# Nanobody design against a methylated-DNA-[protein]-cysteine S-methyltransferase DNA binding domain-containing protein

Target sequence: MTFAEKVYQVVKSIPQGEIMTYRAVAKLAHSPRAFRAVGNVLNKNRDPQIPCHRVIRSDGRLGGYNGGVDKKRFLLKQEGVKI

Starting nanobody, numbered sequentially along the chain: QVQLVESGGGLVRPGGSLRLSCAASGSVYLNNYAGWYRQAPGKQRELVARIIGSFSINYADSVKGRFTISRDNAKNAVYLQMNSLKPEDTAVYYCNAIVYGLREEEYWGQGTQVTVSS

Predicted complex (target, then binder):
């Protein structure tokens, strides 16, 4: 599997109401130093079944999102994530 | 309270089979990272098998071809099918999960004894 495919599979497994960090996604994708590359992969995602909004920074800040940070915050709040 | 519960251990003769189950409860979810470890008396705990997401399954060399890990996300459960058991497989088997949020949280079960003896 490619790095991007591993990233998508990891992110797809995040349940509604949960989050994961870019660093954890990179670690689970077998490239623990590649957390910026995770961000790049998720920014290119167009599949609505992949919940890219559930991936945030390890310092608790949201990071980027295709629909903007406000949209990301809205989706997470709808799912019951406390941010 | 108890987050992971193993079952299915027991006494079996060499060449036999056992199936271990691990059920998760509470806020522990097995859909990211789950695995089986074992510890024989006087030895360090060692990885037996792990499953990460839907794409990564790893086995210890000593169990490859004999053991199979699987997961049922609907039941929030992980299984270890152990075939062709050897006396060397005798150990306490532990279920392990890591839940990833802002902090990684690691969970262990209490263990289930597997004894392979004539």
């Amino acid at each position: 599997m490619t790095f991007a495919e591993k990233v998508y599979q990891v992110v797809k497994s995040i349940p509604q109401g949960e989050i994961m960090t870019y660093r954890a996604v990179a670690k689970l994708a077998h490239s623990p130093r590649a957390f910026r590359a995770v961000g790049n992969v998720l920014n290119k995602n167009r599949d609505p079944q992949i919940p890219c909004h559930r991936v945030i920074r390890s310092d608790g800040r949201l990071g980027g999102y295709n629909g903007g940070v406000d949209k990301k915050r809205f989706l997470l709040k709808q799912e019951g994530v406390k941010i | 309270q108890v987050q992971l519960v193993e079952s299915g251990g027991g006494l079996v003769r060499p060449g036999g089979s056992l199936r271990l189950s691990c059920a998760a409860s509470g806020s522990v979810y097995l859909n990211n990272y789950a695995g089986w470890y074992r510890q024989a008396p006087g030895k360090q705990r060692e990885l037996v098998a792990r499953i990460i997401g839907s794409f990564s399954i790893n086995y210890a060399d000593s169990v490859k071809g004999r053991f199979t890990i699987s997961r049922d996300n609907a039941k929030n459960a992980v299984y270890l099918q152990m075939n062709s058991l050897k006396p060397e497989d005798t150990a306490v088997y532990y279920c392990n999960a890591i839940v990833y949020g802002l902090r990684e949280e690691e969970y262990w079960g209490q263990g289930t004894q597997v004894t392979v003896s004539s």

All structures and binding effects described here are computational predictions, not measurements.

## Round 1: S54D and Y100S

The double replacement scores below the starting design, which remains the reference. Originally, the binder's Ser54 in CDR2 hydrogen-bonds to the target's Gln9, while Tyr100 in CDR3 rests on the target's Met20, Ala24 and Leu28. The variant cannot be placed reliably. Losing the ring from that hydrophobic patch is a plausible cause, but the added charge could also contribute.

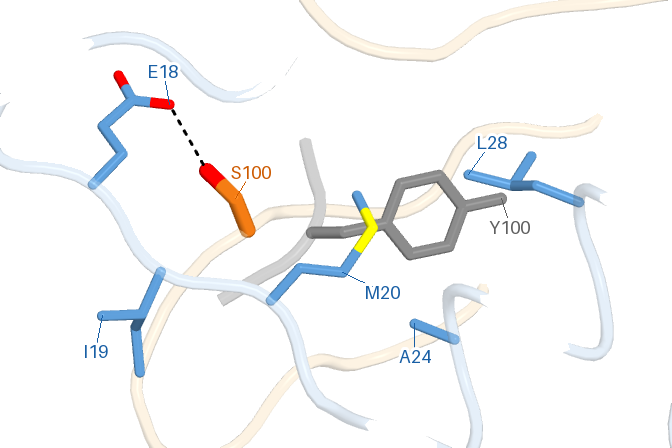
Y100S near target Met20, Ala24 and Leu28, with the old side chain gray, the new one orange and target residues blue. Dashes in these pictures mark polar contacts in a single prediction; the text follows the consensus of the predictions, so the two can differ.

## Round 2: G53V

G53V is predicted to strengthen binding greatly and becomes the reference. Gly53 in CDR2 has no consistent contact, whereas valine packs against the target's helical Gln9 and Val10. The branched side chain probably fills unused space, and may also stiffen the loop.

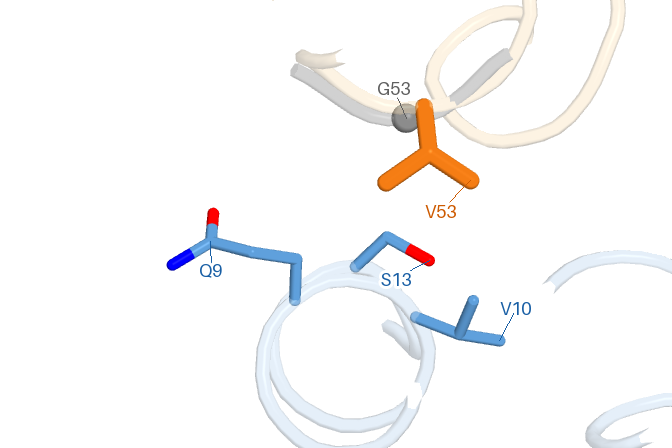
G53V beside target Gln9, Val10 and Ser13.

## Round 3: G101M

This CDR3 replacement underperforms in silico and is dropped. Glycine only grazes the target's Ile19, Met20 and Thr21, while methionine reaches Ile14, Pro15, Glu18 and Met20. New hydrogen bonds form elsewhere, but the binder's Tyr100 loses target Met20 and its Leu102 loses Ile56. The added bulk may cost more in neighboring packing than it gains.

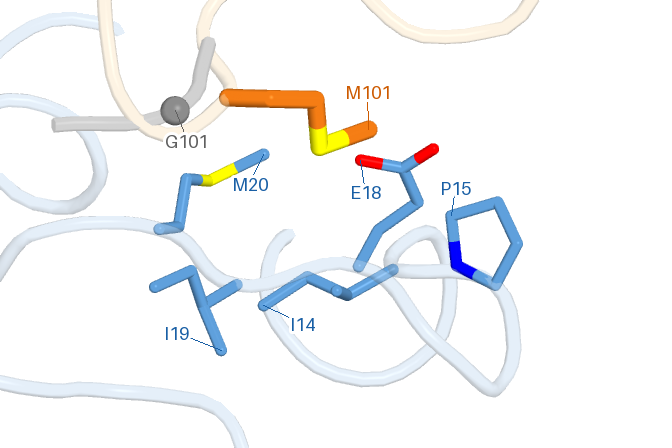
G101M with target Ile14, Pro15, Glu18 and Met20.

## Round 4: S54H and Y100V

Together these score far below the reference and are discarded. No dependable pose emerges to compare with Ser54's hydrogen bond to target Gln9 or Tyr100's hydrophobic packing. Valine may be too short to replace the ring, or histidine too bulky for the serine site; the pairing leaves this open.

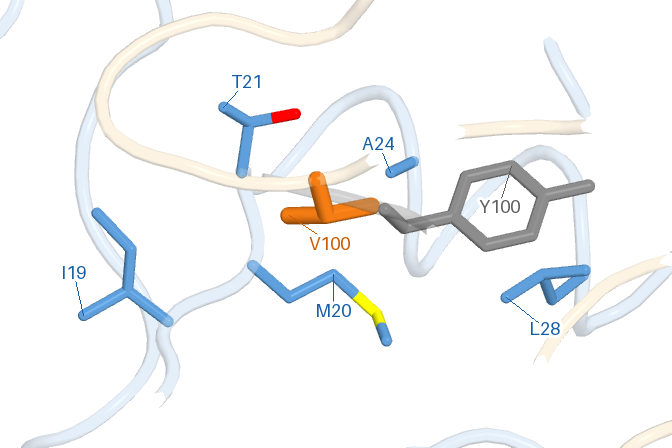
Y100V near target Met20, Ala24 and Leu28.

## Round 5: I52T

I52T is predicted to weaken binding sharply, so isoleucine stays. In the reference this CDR2 residue only brushes the target's Leu28, yet the variant has no convincing pose. So light a contact hardly explains the loss. Threonine's hydroxyl may disturb a nonpolar spot that supports the loop.

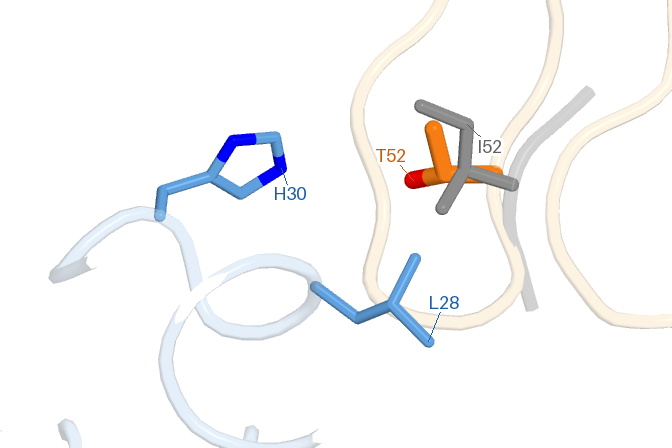
I52T near target Leu28 and His30.

## Round 6: Y29E and I52M

The pair underperforms badly in silico and is set aside. The reference has Tyr29 of CDR1 lying against the target's Pro15 and Glu18, and Ile52 skimming Leu28; the variant's placement is uncertain. Glutamate could be repelled by Glu18, and methionine lacks isoleucine's branching, so either might be responsible.

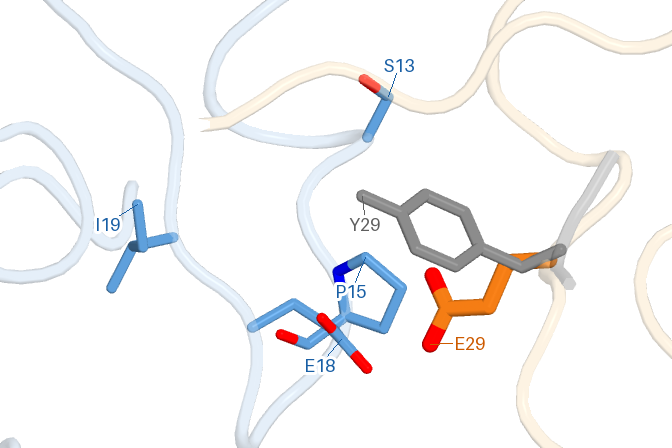
Y29E near target Pro15 and Glu18, with the variant laid onto the earlier design's pose.

## Round 7: N31Y and L102E

This variant scores far below the reference, which stands. Asn31 in CDR1 normally hydrogen-bonds to the backbone of target Ser13, and Leu102 in CDR3 packs against target Ile19 and Ile56. The variant yields no trustworthy complex. A charge between isoleucines is probably costly, though the bulky tyrosine may share the blame.

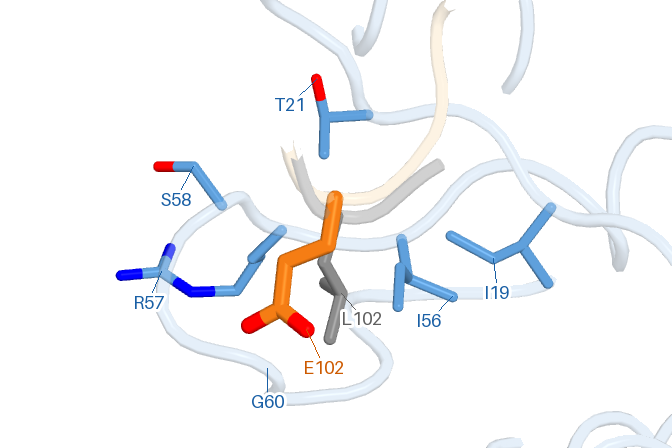
L102E near target Ile19 and Ile56.

## Round 8: S54N

Predicted binding is essentially unchanged with S54N, and serine is retained. Asparagine keeps the hydrogen bond to the target's Gln9, suggesting that more than one small, neutral polar side chain can serve here.

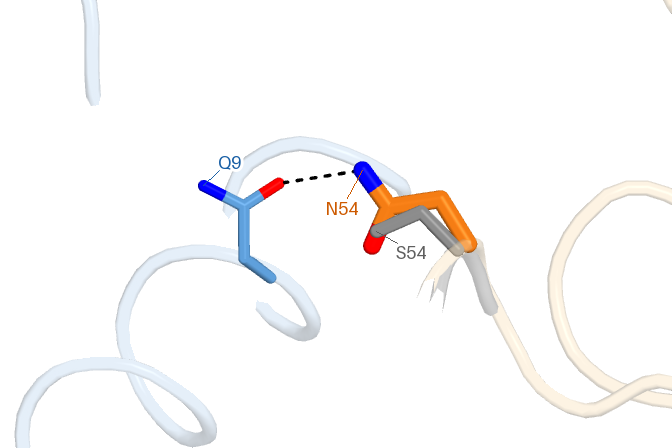
S54N beside target Gln9.

## Round 9: Y100F

Y100F scores about level with the reference and is not adopted. Phenylalanine covers the target's Met20, Ala24 and Leu28 just as tyrosine does. The ring therefore seems to do the work, with little help from the hydroxyl.

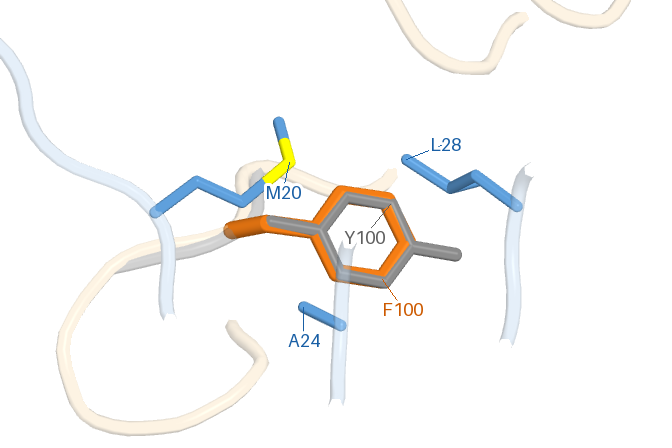
Y100F against target Met20, Ala24 and Leu28.

## Round 10: N32Y

In silico, N32Y underperforms the reference and is not kept. This CDR1 position gives up its hydrogen bond to the target's Ser13 and instead packs against Ser13, Ile14, Pro15 and Met20. The broader contact does not explain the decline, though the large ring may fit awkwardly.

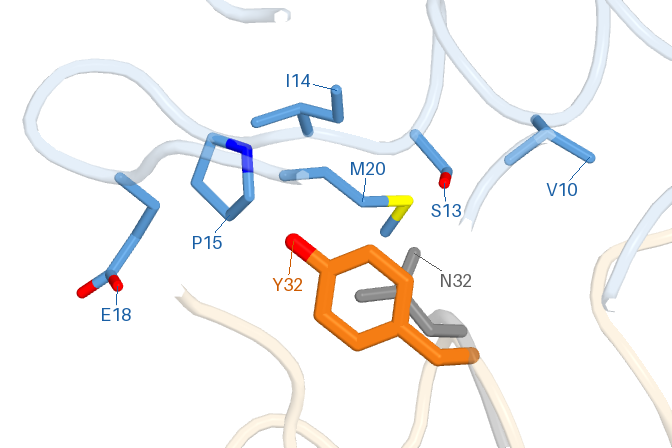
N32Y with target Ser13, Ile14, Pro15 and Met20.

## Round 11: N32I

N32I scores far above the reference and takes its place. Isoleucine also forfeits the hydrogen bond, packing against the target's Ser13 and Leu28, while the binder's Leu102 gains contact with target Ser58 and Gly60. Since both tyrosine and isoleucine lose that bond, the difference probably lies in a compact hydrophobic shape suiting this site.

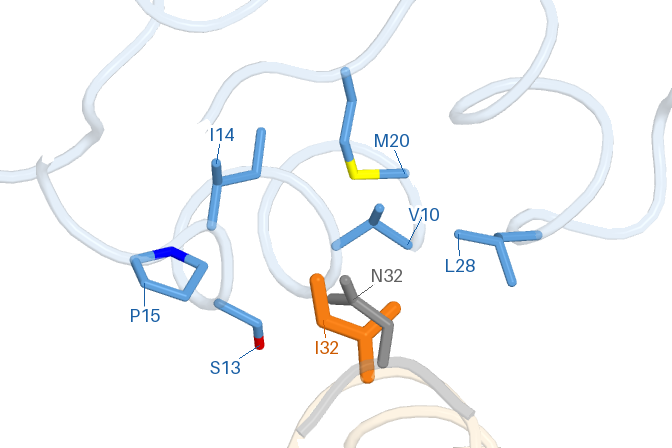
N32I with target Ser13 and Leu28.

## Round 12: S54T and E106S

The combination outperforms the reference in silico, and both replacements carry forward. Threonine preserves the hydrogen bond to target Gln9, and CDR3 position 106 has no persistent contact before or after. The binder's Ile32 loses target Leu28, and Tyr100 loses Ala24. These contacts do not account for the gain, and neither replacement can be credited alone.

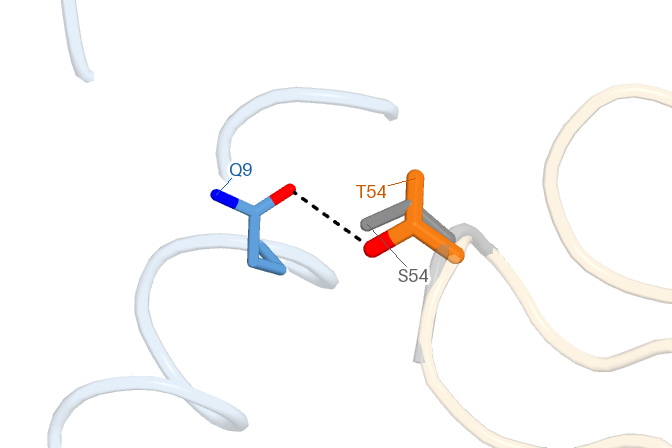
S54T beside target Gln9.

## Round 13: I52V

With I52V the score barely moves, so the reference is unchanged. Ile52 now packs against the target's Leu28, which the shorter valine only grazes, while the binder's Ile32 picks up target Met20. Valine is shaped much like threonine but is tolerated, suggesting that nonpolar character matters more here than reach.

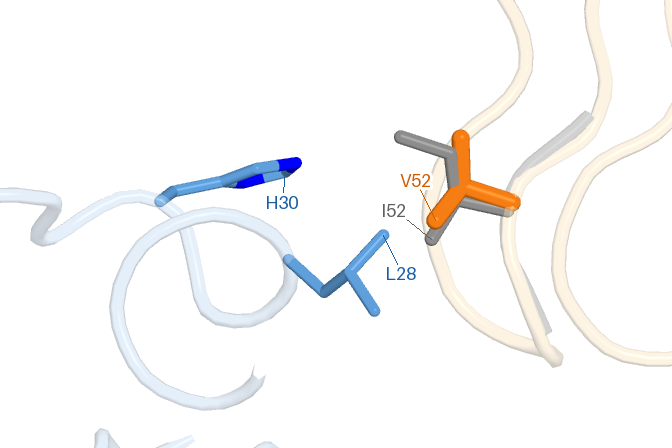
I52V near target Leu28 and His30.

## Round 14: N31S and G101V

These replacements are predicted to weaken binding greatly and are left out. Serine maintains the hydrogen bond to the target's Ser13 backbone. Gly101, however, forms a backbone-to-backbone hydrogen bond with target Ile19 in this reference, and valine trades it for packing. Despite gains elsewhere, Leu102 loses target Ile19 and Ile56, and Ile52 loses Leu28. Disruption of CDR3 seems likely, although N31S is not tested alone.

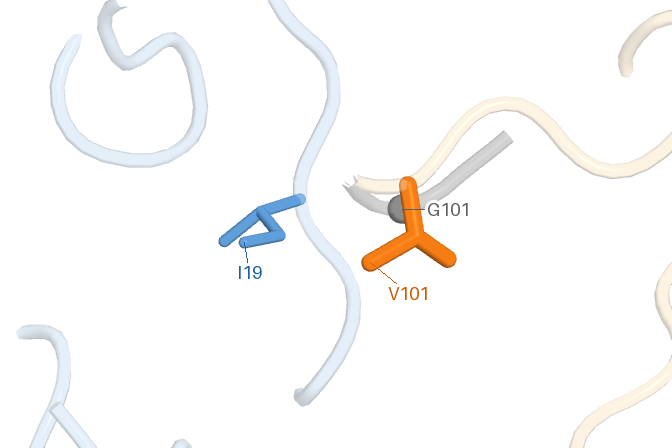
G101V beside target Ile19.

## Round 15: N31G

N31G scores below the reference, so asparagine stays. Glycine makes only glancing contact with the target's Ser13, without the hydrogen bond. Some neighbors gain packing, but the binder's Tyr29 loses target Glu18, Phe55 loses Leu28, and Gly101 loses its bond to Ile19. Asn31 may thus help position the wider interface.

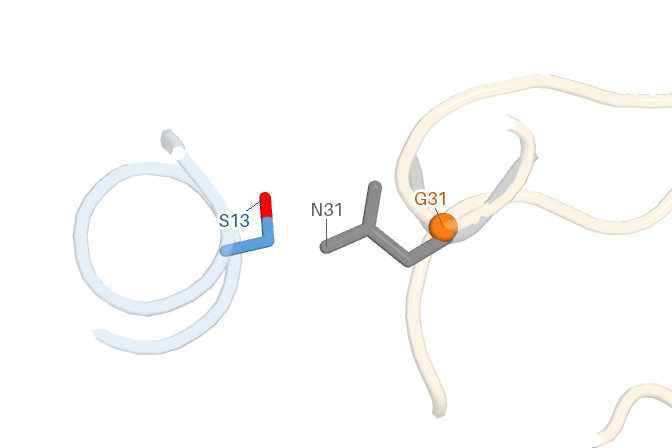
N31G near target Ser13.

## Round 16: Y29R and G101S

This pair falls far below the reference in silico and is not carried forward. Arginine scarcely contacts the target's Pro15 and Glu18, where tyrosine packs, and forms no salt bridge with Glu18. Serine at 101 loses the backbone bond to target Ile19. Either loss could outweigh the extra packing by the binder's Ile32 and Tyr100.

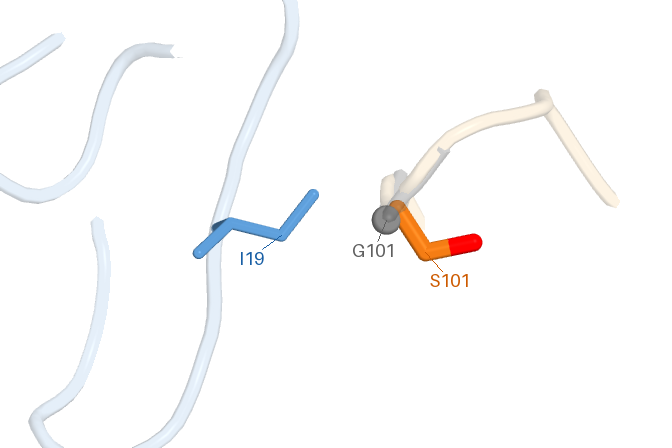
G101S beside target Ile19.

## The final design

The best design is the round 12 reference, carrying N32I, G53V, S54T and E106S. It scores far above the starting nanobody, and its interface is predicted with confidence.

Final sequence: QVQLVESGGGLVRPGGSLRLSCAASGSVYLNIYAGWYRQAPGKQRELVARIIVTFSINYADSVKGRFTISRDNAKNAVYLQMNSLKPEDTAVYYCNAIVYGLREESYWGQGTQVTVSS

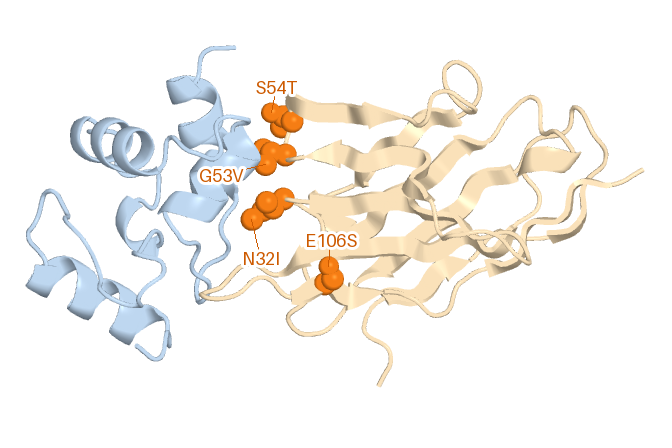
The final complex, with the target pale blue, the binder pale orange and side chains that differ from the start as orange spheres.

## What this target wants from a binder

The predictions favor compact hydrophobic side chains at binder positions 32 and 53: isoleucine against the target's Ser13, and valine against Gln9 and Val10. Each brings a large predicted gain on its own. They also favor isoleucine or valine at 52, near target Leu28, and an aromatic ring at 100, over Met20 and Leu28. Tyr29 on target Pro15 and Glu18, and Leu102 on Ile19 and Ile56, look worth keeping, though both are changed only in pairs.

Among polar contacts, the models support Asn31 bonding to the target's Ser13 backbone and a small, neutral partner for Gln9 at position 54. Glycine is preferred at 101, where its backbone pairs with target Ile19; every variant with a side chain there scores lower.

Three other binder residues contribute to the modelled interface but are never varied. Phe55 packs broadly across the target's Met1, Lys6, Gln9, Val10 and Leu28 through His30, Ser56 hydrogen-bonds to His30, and Glu104 forms a salt bridge with Lys27.

The predictions disfavor tyrosine at binder position 32, threonine at 52 and glycine at 31. On weaker evidence from paired replacements, they also argue against charges at 29 or 102 and against removing the ring at 100. Throughout, they favor side chains that fit without displacing their neighbors over those that simply touch more of the target.